Substitutions in a minibinder against a bacterial 3'-5' exonuclease

Target exonuclease: MRKGRIICIDIETTGLDRIEDEILQVAIINGRGRTLYNSYIRPNTKRTWQQAEAINKINWQAVKDAPTIRHEKRKIERILKRAGLIVGYNLKAFDLPFMAAKGINTAVKAQICDVMLEFAPVAGEWDRERGGYKWKSLRFCADWYGYTNYKPHDALEDVRATLHCYYAMRKGGRR

Starting 63-residue minibinder: GYIFELTDEEYKEIFSQVRKLYGGKKKLTPEEEFLAVAYLYLKMRNPKYKNMTFSEFKKKFLQ

Predicted complex (target, then binder):
Amino acid sequence: MRKGRIICIDIETTGLDRIEDEILQVAIINGRGRTLYNSYIRPNTKRTWQQAEAINKINWQAVKDAPTIRHEKRKIERILKRAGLIVGYNLKAFDLPFMAAKGINTAVKAQICDVMLEFAPVAGEWDRERGGYKWKSLRFCADWYGYTNYKPHDALEDVRATLHCYYAMRKGGRR
Amino acid sequence: GYIFELTDEEYKEIFSQVRKLYGGKKKLTPEEEFLAVAYLYLKMRNPKYKNMTFSEFKKKFLQ
Repeated sequence: MRKGRIICIDIETTGLDRIEDEILQVAIINGRGRTLYNSYIRPNTKRTWQQAEAINKINWQAVKDAPTIRHEKRKIERILKRAGLIVGYNLKAFDLPFMAAKGINTAVKAQICDVMLEFAPVAGEWDRERGGYKWKSLRFCADWYGYTNYKPHDALEDVRATLHCYYAMRKGGRR
Repeated sequence: GYIFELTDEEYKEIFSQVRKLYGGKKKLTPEEEFLAVAYLYLKMRNPKYKNMTFSEFKKKFLQ
């Protein structure tokens, strides 16, 4: 896959509930690490989200003058449509379904790589109760592959760390 | 991506219940597993979800 056709996506949200929660930031880089999109998003209804704010450090003041998801969705959709591969961390269960719930057309032809799912067997910690490998945090994965400047809880930093892990895992796992 | 920051104890407690929420189904998709984990995590941490059943939570996402 040409690096220019690879994208890596991360979103920040007010919480985990894709129905009641809202997107606060979208970050997209290409396979060469160039920023294709990075913007705060103004939520439609929510003004506080204390539990998520403790993690992502985004509050109302950061997003109050940002564009809405409705205003930005076509721009995001054009980036998704051009991609040959979409990379993310837990994106199959979280980012893509969340974006779809907010009206972004995620039904694209790109292949999807979820680095969390691919890394779990590499980390190798079996969990007999669930019958599978334990999920590892992005920080754990980034540390495993030597991403030394990781600054967590920033969407742009998260996509950079995720992309680093994607390439490192491919090199370590390739013939 | 949203990352669960779980202690080992929280991990064990949550994942021991995940299959029970689906009636003991042996094989869950990553999406099904995330939904159950998210429910249990939110139920533990957010009063809004404390009295919500998994059926109620799941209905939100199956629309």

The binder's N-terminal loop lies against target D10, L16, N90, F94 and D95. Its first helix meets the target loop carrying D127, R130 and W135, its second runs past target W135, F94 and L16, and its third faces target D17 to E20. All structures and binding effects here, however plausible, are predictions rather than measurements. Each candidate is compared with the reference, the best design so far.

Is F15Y harmful or helpful?

Result: Helpful, by prediction, and it enters the reference. In helix 1, binder F15 rests against target R130 and W135, while tyrosine keeps only R130. Binder F4 also leaves W135, but I3, Y11 and E31 gain packing on target Y89, D127 and A93, respectively. The benefit may come from this wider resettling.

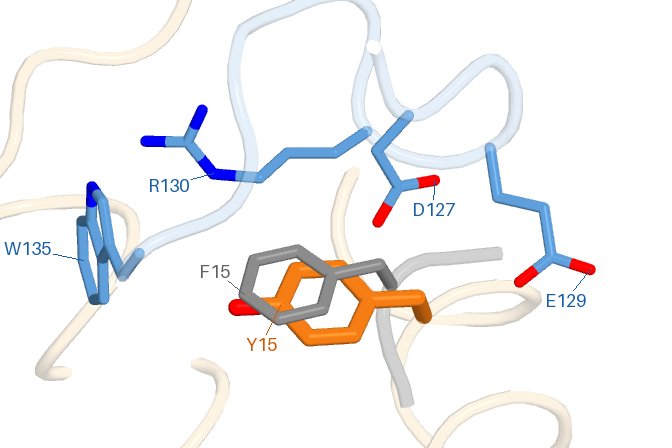
F15Y near target D127, E129, R130 and W135, with the old side chain gray, the new one orange and target residues blue. In every panel, a dashed line is a polar contact in that particular model; a bond that most other predictions lack is treated as absent in the text.

Evaluate F4P: better binder, worse binder, or equivalent?

Result: A better predicted binder, and the new reference. Proline gives up most of this loop position's contact with target L16, and binder I3 leaves target S137. In exchange, binder Y2, F34 and A38 reach target I55, W135 and L16, respectively. Proline may stiffen the loop in a useful shape.

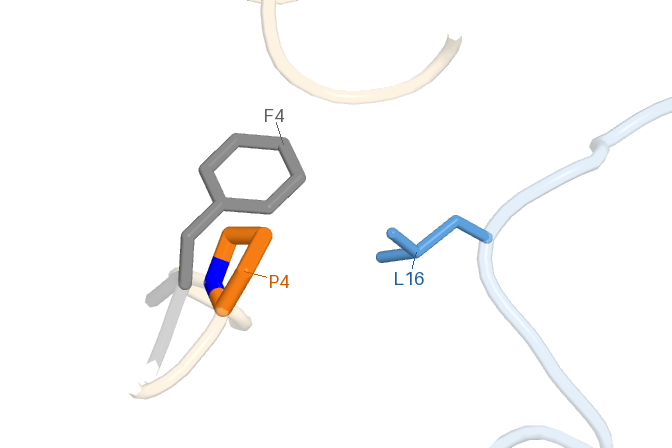
F4P beside target L16.

What is the impact of E31P on binding strength?

Result: Predicted binding strength decreases. Binder E31 in helix 2 lies against target A93, whereas proline only grazes K92 and A93. Lost packing or proline's backbone constraints may outweigh a new backbone hydrogen bond between binder G1 and target Y89.

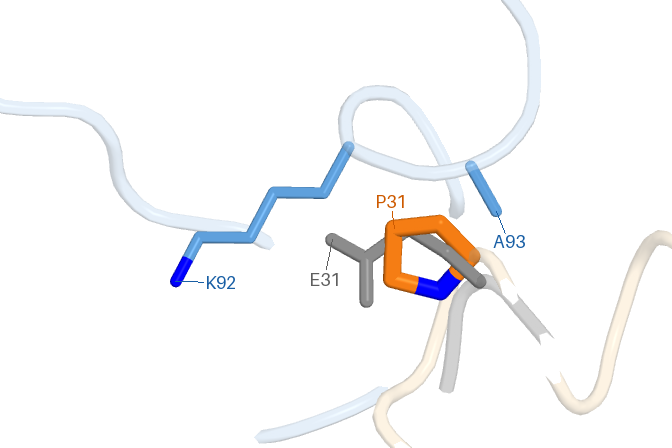
E31P beside target K92 and A93.

True or false: I3N/R19W would boost affinity for the target?

Result: False; predicted affinity drops sharply. Binder I3 nestles against target Y89, N90 and M116, while polar asparagine finds no lasting partner. In helix 1, R19W trades a hydrogen bond to the target R130 backbone for packing on that residue. Either substitution could be responsible.

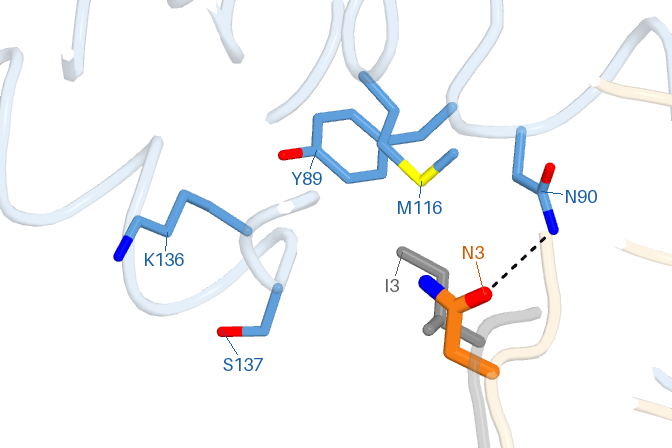
I3N among target Y89, N90, M116, K136 and S137.

Is A38S/F61M harmful or helpful?

Result: Very helpful, as modelled, and both join the reference. In helix 3, methionine keeps phenylalanine's contacts with target R18 and I19, adding D17 and a backbone hydrogen bond to R18. Binder Q63 also reaches I19, while S38 in helix 2 has less contact with target L16 than alanine does. A flexible residue 61 may fit this target loop better, but neither substitution is tested alone.

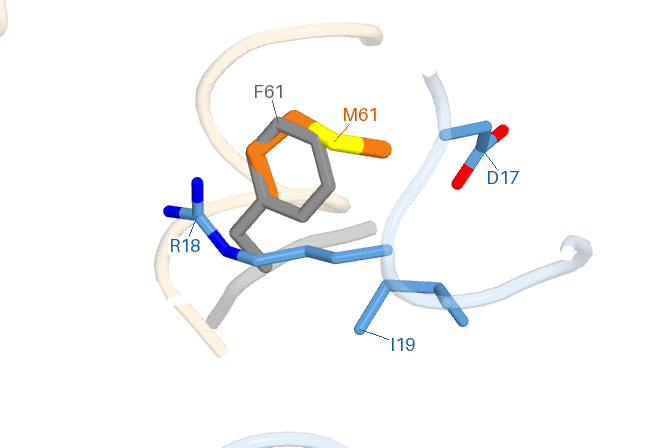
F61M beside target D17, R18 and I19.

Evaluate E31Y/L42F: better binder, worse binder, or equivalent?

Result: A much worse binder, by prediction. In the reference, these helix 2 residues touch target A93 and L16, respectively. Two larger rings might crowd the interface, but the candidate cannot be placed reliably, so its contacts offer no explanation.

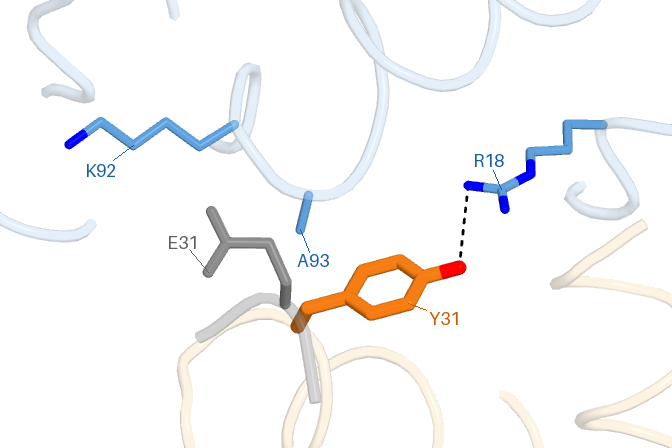
E31Y with target R18, K92 and A93.

How does M61Q/L62N affect binding strength?

Result: Computed binding strength is about the same, and the reference stands. Binder Q61 loses target I19 but hydrogen-bonds to D17 and keeps both packing and the backbone bond with R18. Binder position 62 only brushes R18 with either side chain.

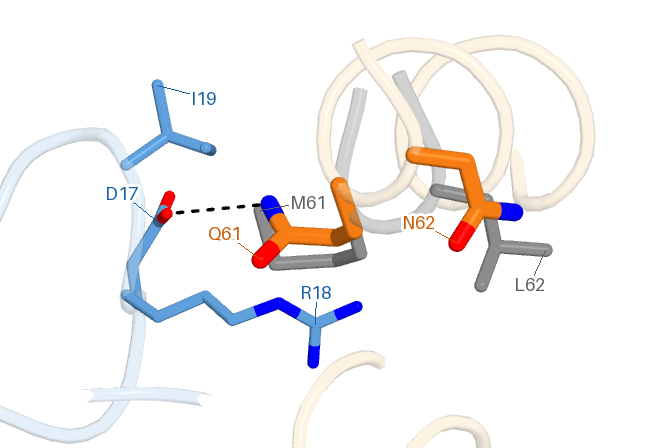
M61Q/L62N beside target D17, R18 and I19.

True or false: R45I would raise the binder's affinity?

Result: False; predicted affinity stays level, and R45 is retained. This helix 2 position hydrogen-bonds to target Q51 through its backbone, which isoleucine can also do. Its added packing on Q51 brings no evident benefit.

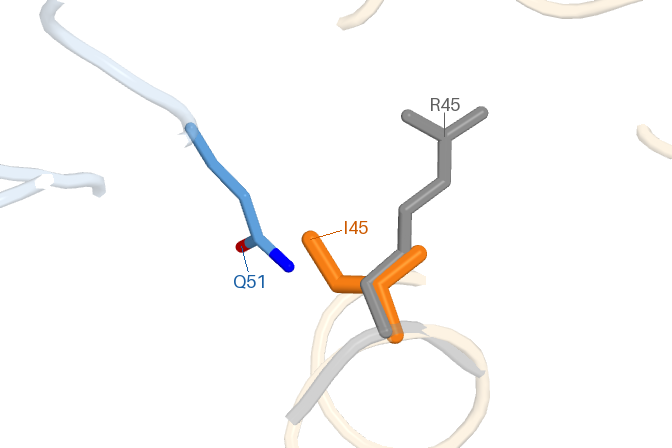
R45I beside target Q51.

Is Q63R harmful or helpful?

Result: Neither, in the prediction, so Q63 stays. The binder's terminal glutamine leans on target I19, whereas arginine holds no stable contact. That interaction seems dispensable.

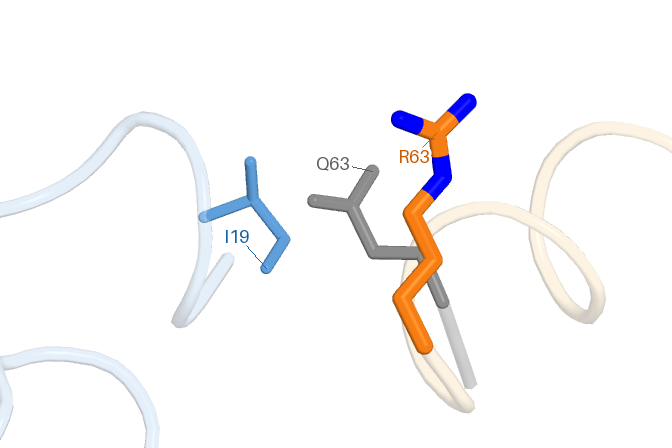
Q63R near target I19.

Evaluate S16H/E33H: better binder, worse binder, or equivalent?

Result: A far worse predicted binder. In helix 1, H16 hydrogen-bonds to target E129, which serine hardly reaches. In helix 2, H33 touches target R130 and W135 but lacks glutamate's salt bridge to R130. Binder Y11, E31 and Q63 also lose packing. The missing polar link to R130 is a plausible cause, though the two substitutions are not separated.

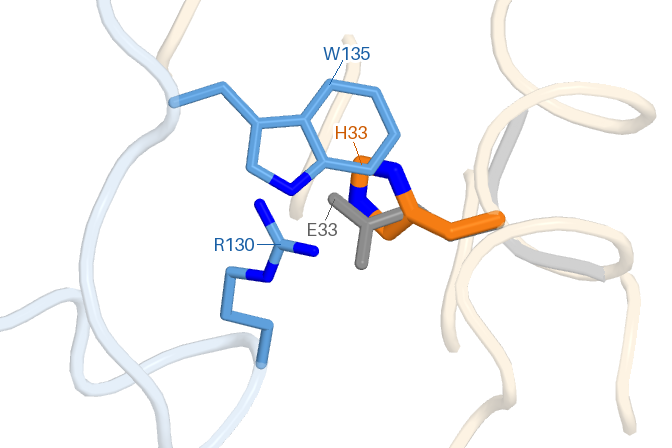
E33H beside target R130 and W135.

What does Y11K do to binding strength?

Result: Modelled binding strength decreases. Binder Y11 in helix 1 hydrogen-bonds to target D127 and lies against D127 and K134. Lysine keeps none of this, despite a charge that could complement D127, suggesting that the site prefers a rigid ring tipped with a hydroxyl.

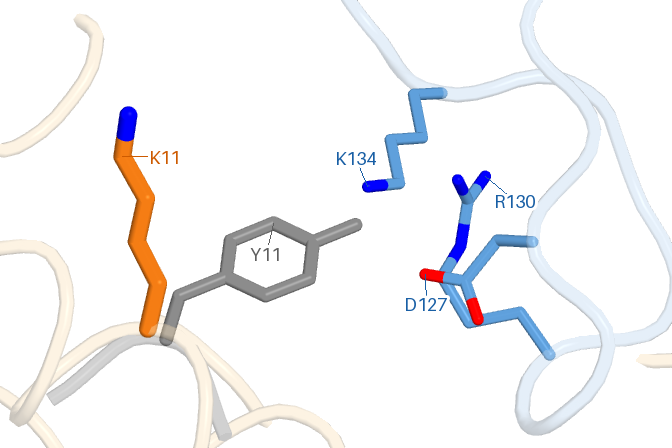
Y11K near target D127, R130 and K134.

True or false: E33Q would boost affinity for the target?

Result: False; expected affinity stays level, and E33 remains. Glutamine replaces the salt bridge to target R130 with a hydrogen bond and still rests on W135, while binder Q63 leaves target I19. A neutral polar partner for R130 appears sufficient.

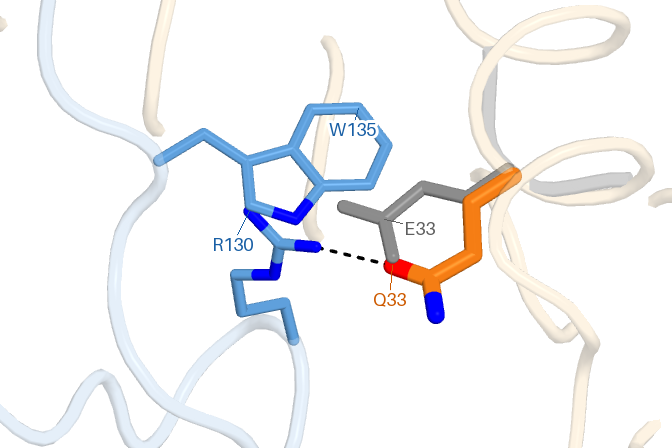
E33Q beside target R130 and W135.

Is M61Q alone harmful or helpful?

Result: Neither, as computed, so the reference keeps M61. Glutamine hydrogen-bonds to target D17 and the R18 backbone, and its own backbone bond to R18 persists. These may offset lost packing on target I19 and binder K60's lost contacts, including its salt bridge to D17.

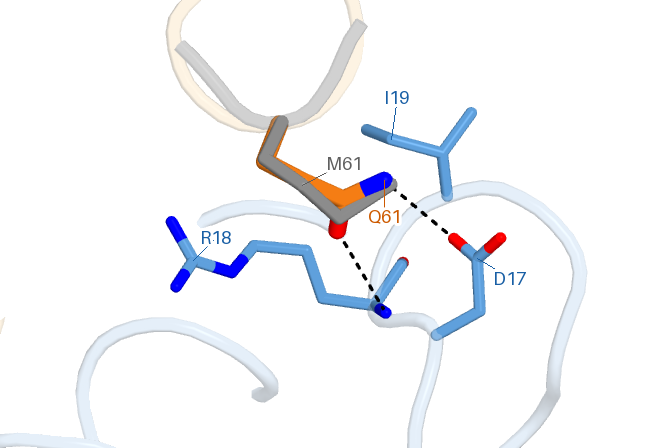
M61Q beside target D17, R18 and I19.

Evaluate L42V: better binder, worse binder, or equivalent?

Result: A much worse binder, as modelled. Valine still touches target L16. Binder M61 and Q63 leave target I19, but similar losses are tolerated in other candidates, so the contacts do not explain the size of the drop. Shorter, beta-branched valine may support helix 2 less well.

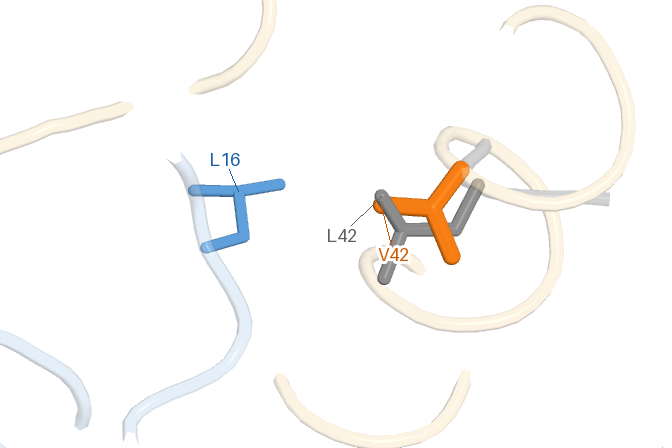
L42V beside target L16.

What is the impact of E5L/S38P on binding strength?

Result: Predicted binding strength falls steeply, and no trustworthy bound arrangement emerges. In the reference, binder loop residue E5 has no regular target partner and S38 just skims target L16. Proline may disrupt helix 2, since it cannot donate a backbone hydrogen bond, but E5L could also contribute.

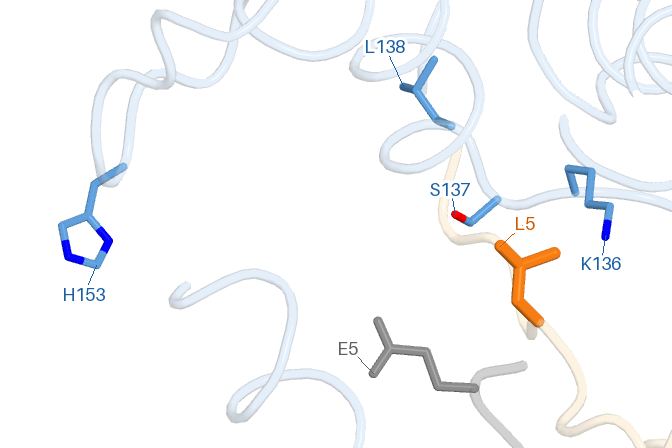
E5L with target K136, S137, L138 and H153.

True or false: I3H/Y11D would raise the binder's affinity?

Result: False; computed affinity goes down. Histidine reduces isoleucine's packing on target Y89, N90 and M116 to a faint touch on M116. Binder D11 forms a salt bridge with target K134 but puts negative charge beside D127, tyrosine's hydrogen-bond partner. Both changes may cost, even though binder Y2 gains target G15.

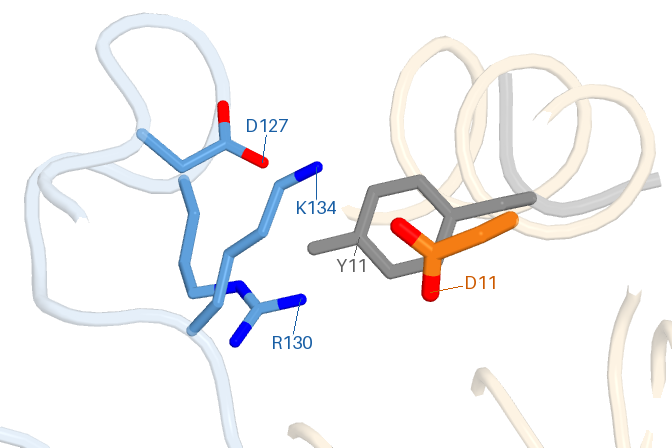
Y11D near target D127, R130 and K134.

Is Y2I/R45S harmful or helpful?

Result: Harmful, by prediction. Binder I2 keeps target L16 and adds G15, but loses tyrosine's contacts with I55 and F94 and the backbone bond to N90. Binder G1 and I3 lose target D95 and M116, respectively. S45 preserves the backbone bond to target Q51, making Y2I the likelier, though unproven, cause.

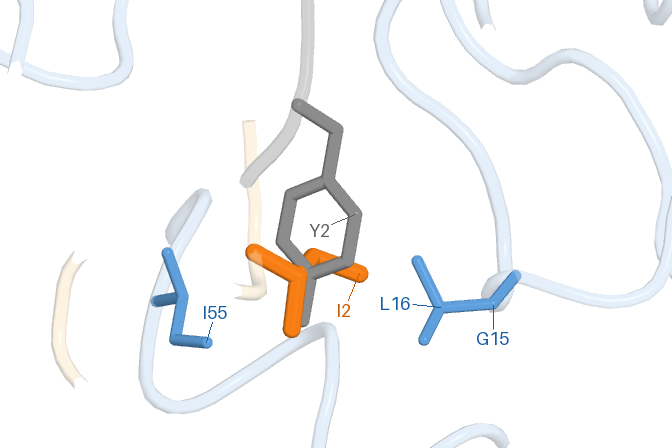
Y2I near target G15, L16 and I55, with the old binder laid onto the new pose.

Evaluate Y11V/F34L: better binder, worse binder, or equivalent?

Result: A far worse predicted binder, whose placement is too uncertain to read contacts from. In the reference, Y11 engages target D127 and K134, while F34 in helix 2 sits among target N90, A93, F94 and W135. Smaller aliphatic side chains probably fill these sites poorly, though each one's share is unknown.

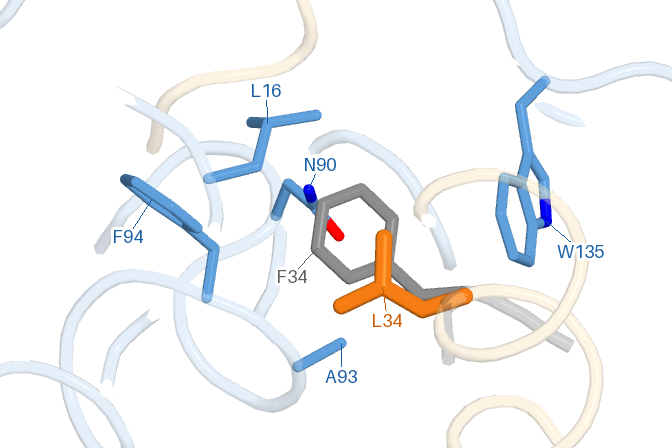
F34L with target L16, N90, A93, F94 and W135.

The best design overall carries F4P/F15Y/A38S/F61M. It is predicted to be far better than the start, with a confidently modelled interface.

Its sequence: GYIPELTDEEYKEIYSQVRKLYGGKKKLTPEEEFLAVSYLYLKMRNPKYKNMTFSEFKKKMLQ

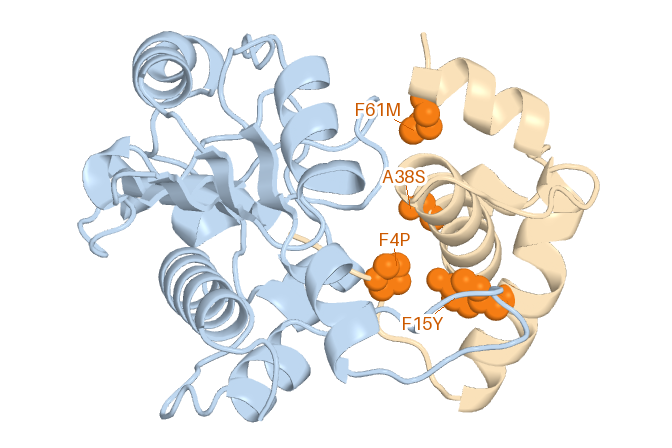
The final complex, with the target pale blue, the binder pale orange and side chains that differ from the start as orange spheres.

Against this target, the predictions favor a hydrophobic center with polar edges. The binder's N-terminal loop does best with aromatic Y2 against target L16, I55 and F94, hydrophobic I3 against Y89, N90 and M116, and proline at position 4. In helix 2, they favor leucine at 42 beside target L16, and the best design keeps aromatic F34 among target A93, F94 and W135. The evidence for positions 2, 3 and 34 comes only from paired substitutions.

At the edges, the predictions favor binder Y11 for target D127 and K134, and binder Y15 plus glutamate or glutamine at 33 for target R130. With S38 present, methionine or glutamine at 61 suits the target loop around D17 and R18. Binder positions 45, 62 and 63 tolerate some change. The predictions argue against proline at 31, valine at 42 and lysine at 11. Less directly, they discourage proline at 38, aspartate at 11, polar residues at 3, shrinking the aromatic anchors, and the pairs E31Y/L42F and S16H/E33H.